User: The target is an HD domain-containing protein from Eubacteriales, possibly just one domain of it.

Target sequence: MDKLLDLTRDFDAAKAAFEAYLDEYDRADDKIHLKIVHTYGVVDASEDIARRMGLDEEDVQLAKVIGLLHDIGRFEQIRRFDSFEPGTM

Starting nanobody: EVQLVESGGGLVQAGESLRLSCAASGSTSNILAFGWYRQPPGKQREGVAAILAFVLPTYAESVKGRFAISKANAKNTVYLQMNSLRPEDTAVYYCKVEGILGEYWGQGTQVTVSS

This is the structural model for those sequences.
Amino acid sequence: MDKLLDLTRDFDAAKAAFEAYLDEYDRADDKIHLKIVHTYGVVDASEDIARRMGLDEEDVQLAKVIGLLHDIGRFEQIRRFDSFEPGTM
Amino acid sequence: EVQLVESGGGLVQAGESLRLSCAASGSTSNILAFGWYRQPPGKQREGVAAILAFVLPTYAESVKGRFAISKANAKNTVYLQMNSLRPEDTAVYYCKVEGILGEYWGQGTQVTVSS
Repeated sequence: MDKLLDLTRDFDAAKAAFEAYLDEYDRADDKIHLKIVHTYGVVDASEDIARRMGLDEEDVQLAKVIGLLHDIGRFEQIRRFDSFEPGTM
Repeated sequence: EVQLVESGGGLVQAGESLRLSCAASGSTSNILAFGWYRQPPGKQREGVAAILAFVLPTYAESVKGRFAISKANAKNTVYLQMNSLRPEDTAVYYCKVEGILGEYWGQGTQVTVSS
């Protein structure tokens, strides 16, 4: 049975897609690694806040997915620009 | 308020390809995901593919390897590339957008695959 994943309310499915996307990146690169750690830290914080607010499980899942996605464009930016244009900030 | 415009449906022979598109307009700053659903004749609607943040696709098992969802160059627009079509892919295909405040559905576009 093929169920369309309600990806915004199914963090496990969203995480699987995110991990597959990361397979295209060098996880050993320090900036990529740090961004991954930061992303999952935001996910954990988002979950904690949502549960403290008393949100139901669907909204907790949504909060986690928003945390997972909040900085998603940064991985490609790091790969494309930090390899050829030294940049800080 | 998000408005969706779907296009690209039609009648094709088995084995051929079609590309559907879905363009969102209106209050689009809070869109999290685009999804494609289909309703085969006499059956309930089922999920086909979705893409989070324009970069994280996922697929129903029945379409993996044949269909691809992707971001178009146009703003807030995604494609569903449907390759190696089969008669069982015949359905009305609907775009869905999930935002922070709710979900929005397109009007549907008919895809008919003849043998």

Advisor: Every structure and binding effect here comes from computation rather than measurement.

User: The first step is A53→G in the nanobody's CDR2, numbering sequentially along each chain. What happens?

Advisor: A53 rests against target L69. The mutation is predicted to be neutral, so the starting design remains the current lead. Glycine only grazes target L69 and I72, suggesting that the methyl group contributes little.

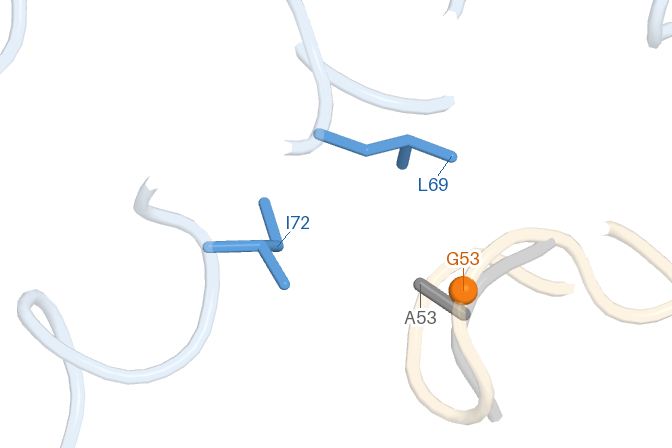
A53→G near target L69 and I72, with the old side chain gray, the new one orange and target residues blue. In every panel, a dashed line is a polar contact in that particular model; some don't hold up in repeat predictions, and the text doesn't count them.

User: What about A33→Q in CDR1?

Advisor: A33 just brushes target T8. This mutation is predicted to boost binding and joins the current lead. Glutamine hydrogen-bonds to the backbone of target L5 and L7, while binder E98 trades its hydrogen bond and packing with target T8 for contact with D6. The longer side chain probably helps by reaching loop backbone groups that alanine cannot.

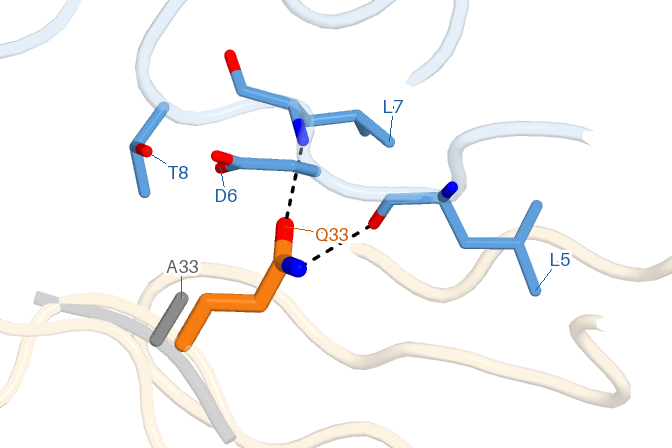
A33→Q beside target L5, D6, L7 and T8.

User: And T58→L in CDR2?

Advisor: T58 lies against target L7. With leucine, the nanobody is far less likely to bind, by the model, and the mutation is dropped. No reliable pose emerges to explain why, though there may be too little room for a larger side chain.

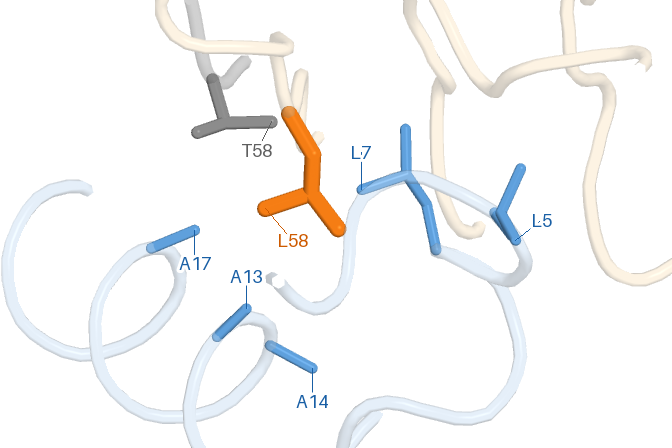
T58→L with target L5, L7, A14 and A17.

User: How does V55→L fare together with G99→E?

Advisor: V55 in CDR2 sits against target Y21 and I72, and G99 in CDR3 skims target R9. The pair underperforms badly in silico and is set aside. The model cannot place this variant with confidence. A glutamate near an arginine looks attractive, but leucine changes the shape of a hydrophobic contact and losing glycine restricts the loop, so either could be responsible.

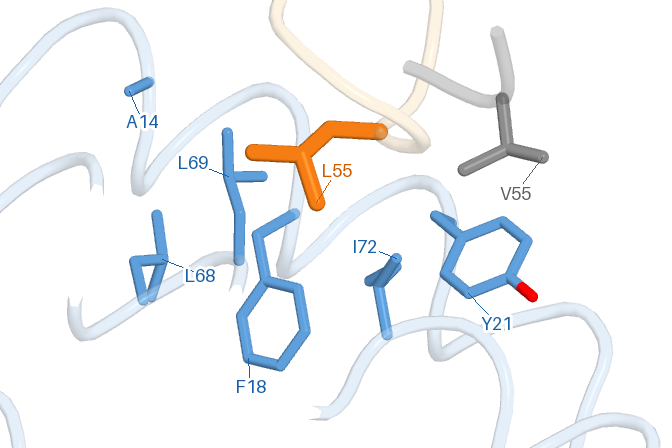
V55→L overlaid on the earlier design's pose, near target F18, Y21 and I72.

User: Suppose CDR2 takes L52→F and L56→Y.

Advisor: L52 contacts target L7, A14, V65 and L69, while L56 meets A17, F18, Y21 and I72. The variant is greatly inferior by the score, leaving the current lead unchanged. F52 adds target T8 and A17, but Y56 retains only A17. Binder Q33 gains a hydrogen bond to target D6, while V55 loses target I72 and E98 loses its packing against D6. The rings may fit poorly against the helices, though their effects cannot be separated.

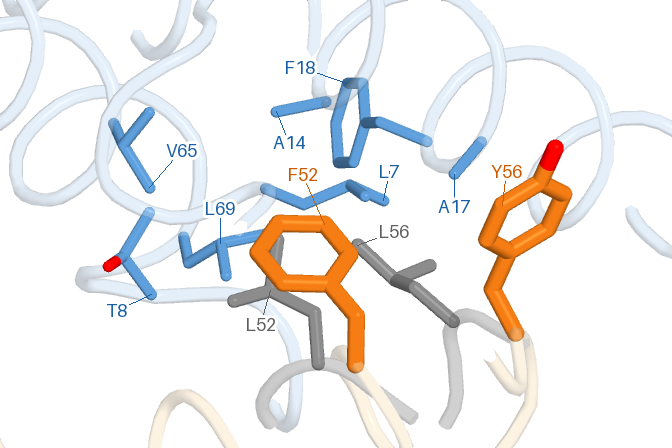
L52→F and L56→Y among target L7, A14, A17, F18, V65 and L69.

User: What comes of T58→A with L101→T?

Advisor: T58 leans on target L7, and L101 in CDR3 has no lasting target contact. This pair outperforms the current lead in silico, and both mutations are carried forward. A58 still touches target L7, and T101 makes no stable contact. A small residue at 58 may fit more easily, consistent with the leucine result, but neither mutation can be credited individually.

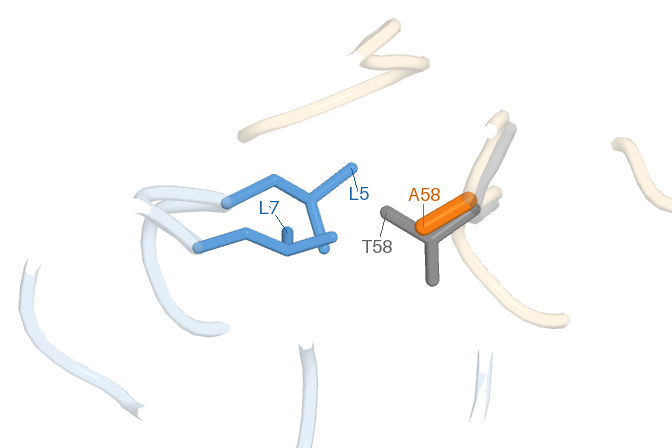
T58→A beside target L5 and L7.

User: The next step combines L56→T and A58→I.

Advisor: L56 now lies against target A17, F18 and Y21, and A58 against target L7. The combination is predicted to be strongly deleterious and is discarded. There is no dependable pose to inspect. Threonine offers the helix less hydrophobic surface, and isoleucine puts bulk back at 58, so both are plausible causes.

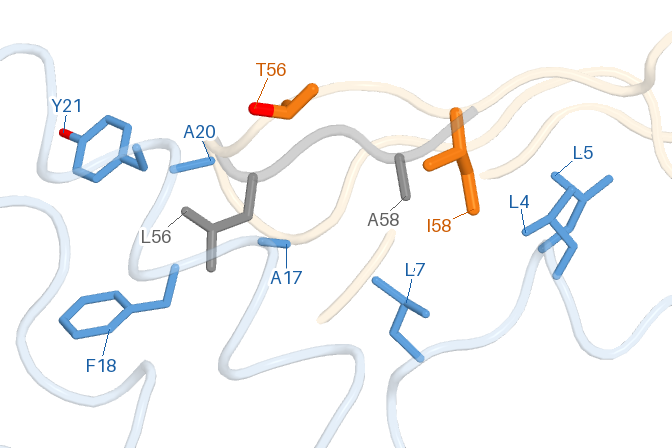
L56→T and A58→I with target L7, A17, F18 and Y21.

User: What about A50→F and L52→F, both in CDR2?

Advisor: A50 makes glancing contact with target L5, and L52 nestles among target L7, A14, V65 and L69. Together the mutations are predicted to diminish binding sharply, so neither is kept. The model finds no convincing arrangement. Crowding is possible, and this is another poor result involving F52, although again with a partner mutation.

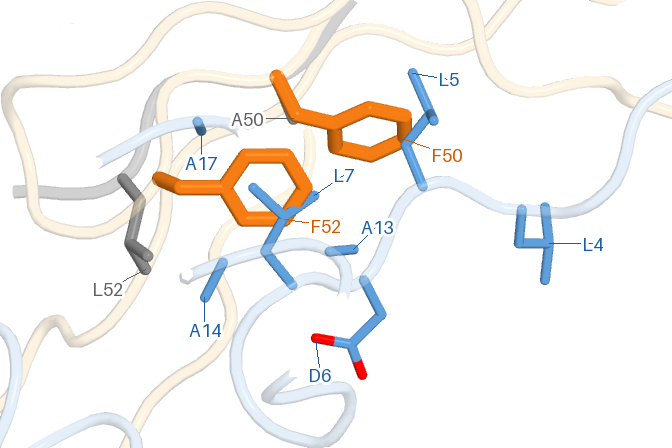
A50→F and L52→F overlaid on the earlier design's pose, near target L5, L7 and A14.

User: And V55→F with P57→V in the same loop?

Advisor: V55 touches target Y21 and I72, while P57 only skims target A17. By the score, the variant is inferior, and the current lead stands. Both replacements keep the same partners, and binder Q33 and L56 add contacts with target D6 and L69, respectively. These contacts do not explain the decline; losing proline's rigidity is one possibility.

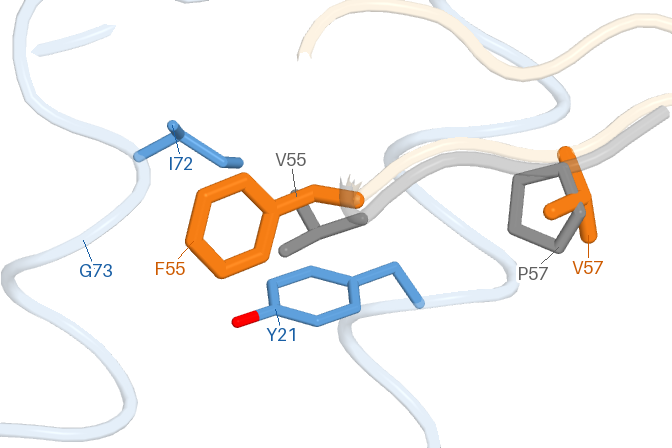
V55→F and P57→V near target Y21, I72 and G73.

User: How about L56→F with G99→R?

Advisor: L56 rests on target A17, F18 and Y21, and G99 brushes target R9. The model rates this variant much less likely to bind, and it is not retained. F56 adds target L69 and I72, whereas R99 finds no consistent partner. Binder L32 and Y37 pick up target I66 and D2, but V55 and A58 lose target I72 and L7. The ring might displace its neighbors, or the arginine might sit badly near target R9.

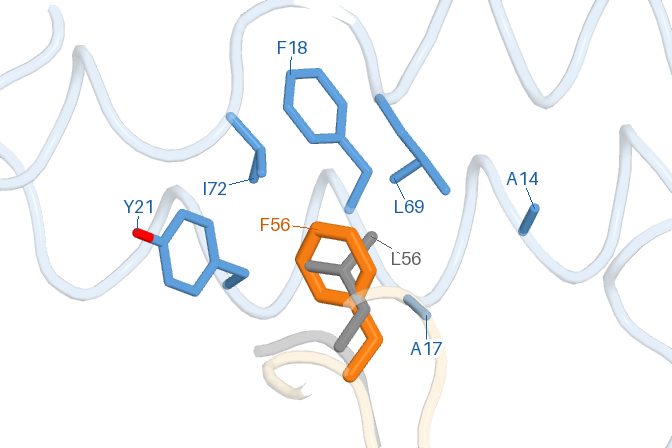
L56→F among target A17, F18, Y21, L69 and I72.

User: What follows from L32→D and L52→I?

Advisor: L32 in CDR1 lies against target T8, and L52 against target L7, A14, V65 and L69. In silico, the pair underperforms by a wide margin and is dropped. No trustworthy pose results. Aspartate may put a charge on a largely nonpolar surface, while isoleucine branches closer to the backbone than leucine and may fit differently. The blame cannot be divided.

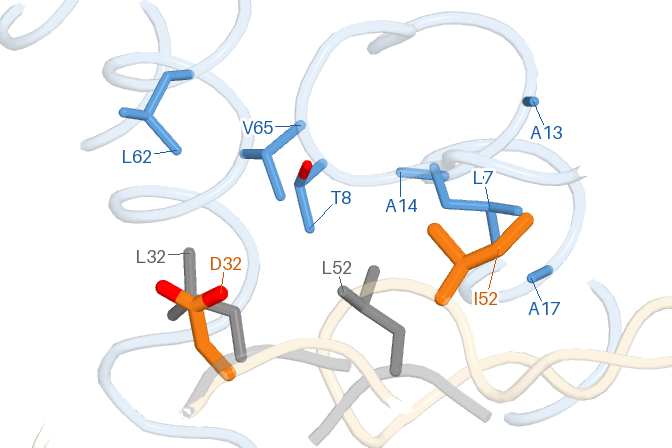
L32→D and L52→I overlaid on the earlier design's pose, near target L7, T8, A14 and V65.

User: What does L56→F do alone?

Advisor: The leucine's partners are still target A17, F18 and Y21. This mutation is predicted to diminish binding greatly, so leucine stays. The ring again reaches target L69 and I72, and binder L32 gains target I66, but A58 again loses target L7. Phenylalanine therefore suffices for a large predicted loss without R99, perhaps by shifting CDR2. Touching more residues need not mean fitting better.

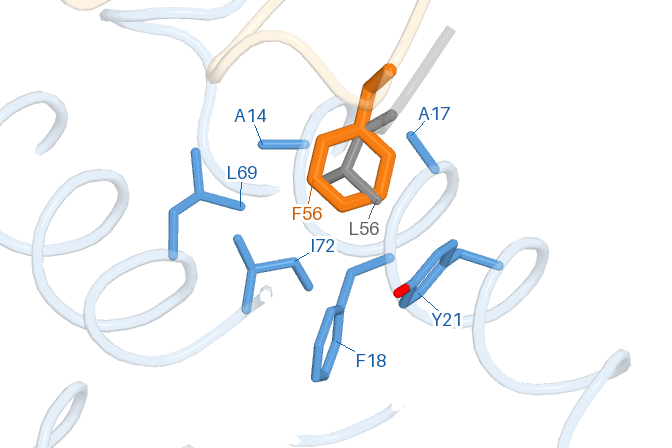
L56→F on its own, with target A17, F18, Y21, L69 and I72.

User: Now take Y59→L with E98→P.

Advisor: Y59 in CDR2 grazes target L5. E98 in CDR3 presses against target D6, bringing two negative charges close. The pair is predicted to be deleterious and is left behind. L59 has no persistent contact, and P98 only brushes target T8. Proline removes the charge clash but offers D6 no hydrogen bond and may distort the loop; losing the tyrosine could also matter.

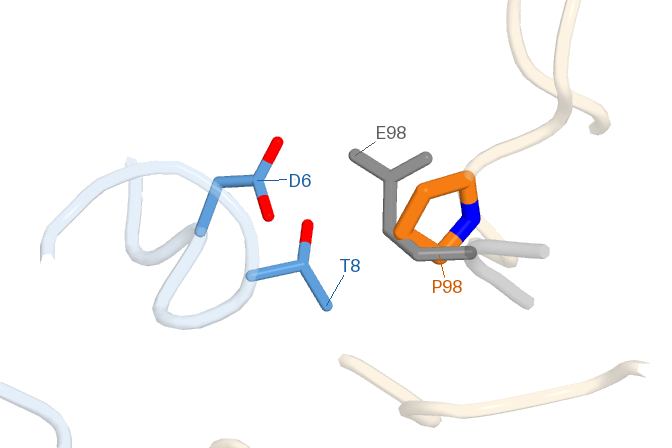
E98→P near target D6 and T8.

User: What about A53→G together with E98→N?

Advisor: A53 contacts target L69, and E98 still sits by the like-charged target D6. This variant is superior by the score and becomes the current lead with both mutations. G53 lightly touches target L69 and I72, N98 hydrogen-bonds to target D6, and binder I100 gains a backbone hydrogen bond with target R9. Since A53→G alone was neutral in the starting design, asparagine probably drives the gain by replacing repulsion with a hydrogen bond.

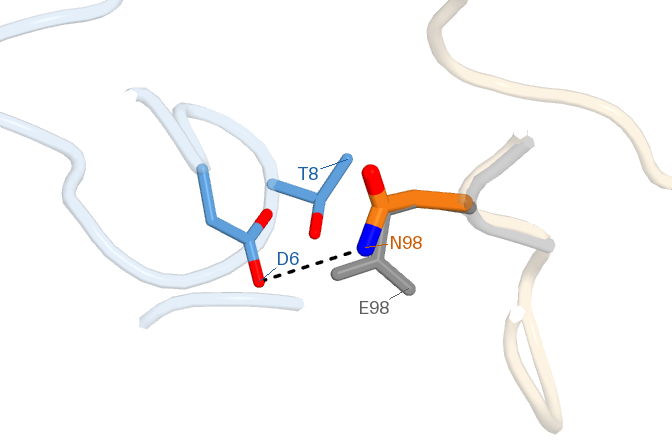
E98→N beside target D6 and T8.

User: And G102→S in CDR3?

Advisor: G102 has no regular contact with the target. Predicted binding is essentially unchanged, and the current lead keeps its glycine. Serine finds no partner either, which likely explains the indifference.

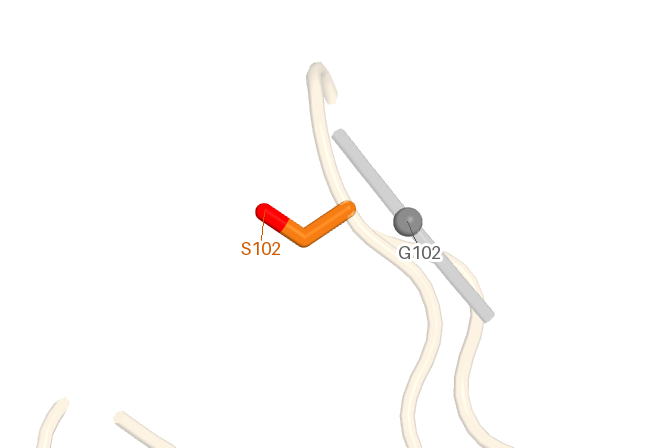
G102→S, with no target residue near enough to draw.

User: What happens with L52→Y?

Advisor: L52 sits among target L7, A14, V65 and L69. Tyrosine is predicted to be severely deleterious and is rejected. The model settles on no credible pose. This single mutation suggests that the nonpolar patch accepts leucine much more readily than a large ring bearing a hydroxyl.

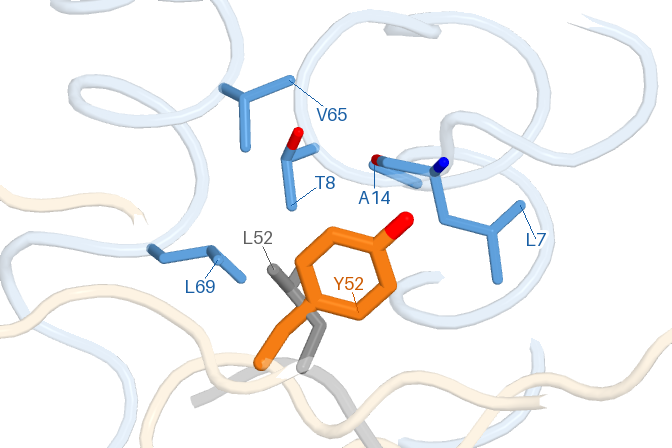
L52→Y with target L7, A14, V65 and L69.

User: How do L32→F and Y59→A fare?

Advisor: L32 now contacts target T8 and I66, and Y59 skims target L5. The variant heavily underperforms the current lead in silico and is not adopted. F32 swaps target I66 for L62, while A59 still grazes L5. Binder K96 and E103 form salt bridges with target D6 and R9, respectively, and Q33 hydrogen-bonds to D6. However, Q33 loses its bond to the target L5 backbone, and I100 its backbone bond with R9. Those losses may outweigh the new pairings, though either mutation could be the cause.

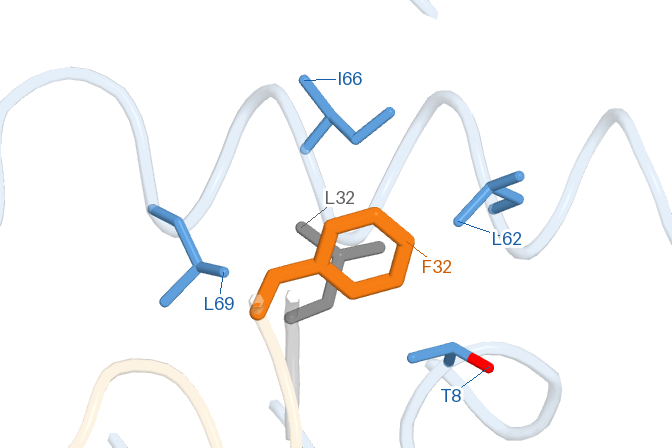
L32→F near target T8, L62, I66 and L69.

User: And A50→L with G99→R?

Advisor: A50 lightly touches target L5 and L7, and G99 brushes target R9. With these mutations the nanobody is less likely to bind, by the model, so the current lead holds. L50 contacts target L4, D6 and L7, while R99 again lacks a stable partner. Binder Q33 exchanges its bond to the target L5 backbone for one to D6, and I100 loses its backbone bond with R9. Either larger residue may disturb how the target loop is held.

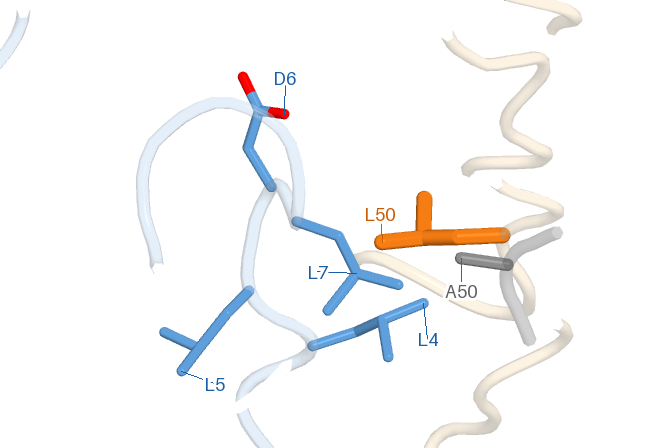
A50→L beside target L4, L5, D6 and L7.

User: Which design is best overall, and what does this target want from a binder?

Advisor: The best carries A33→Q, A53→G, T58→A, E98→N and L101→T. It is far superior to the start by the score, although its predicted interface is only moderately confident.

Its sequence is: EVQLVESGGGLVQAGESLRLSCAASGSTSNILQFGWYRQPPGKQREGVAAILGFVLPAYAESVKGRFAISKANAKNTVYLQMNSLRPEDTAVYYCKVNGITGEYWGQGTQVTVSS

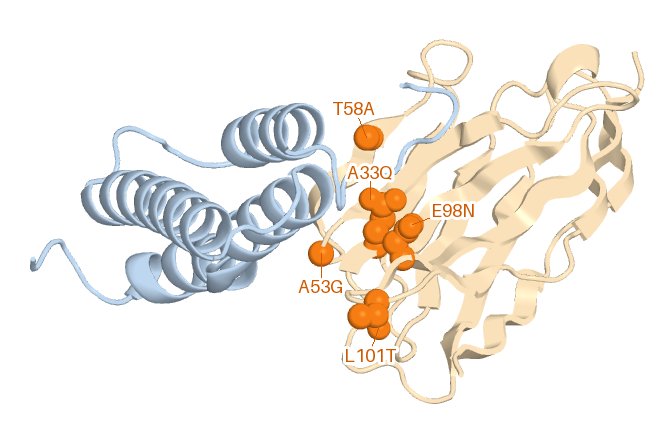
The whole final complex, with the target pale blue, the binder pale orange and side chains that differ from the start as orange spheres.

The predictions favor medium-sized aliphatic side chains against the target's helices. Binder L52 covers target A14, V65 and L69 along with loop residue L7, binder L56 covers A17, F18, Y21 and I72, and binder V55 meets Y21 and I72. Binder L32 adds contact with target T8 and I66, and a small residue at binder position 58 appears to suit target L7.

Along the target's N-terminal loop, they favor uncharged hydrogen-bonding partners: binder Q33 for the L5 and L7 backbone, N98 for D6, framework Y37 for the L4 backbone, and the backbone of I100 for R9.

They argue against aromatic rings at binder positions 52 and 56, bulk at 58, and a negative charge beside target D6. Larger residues at binder positions 32, 50, 55 and 99 also look unpromising, though that evidence comes only from paired mutations.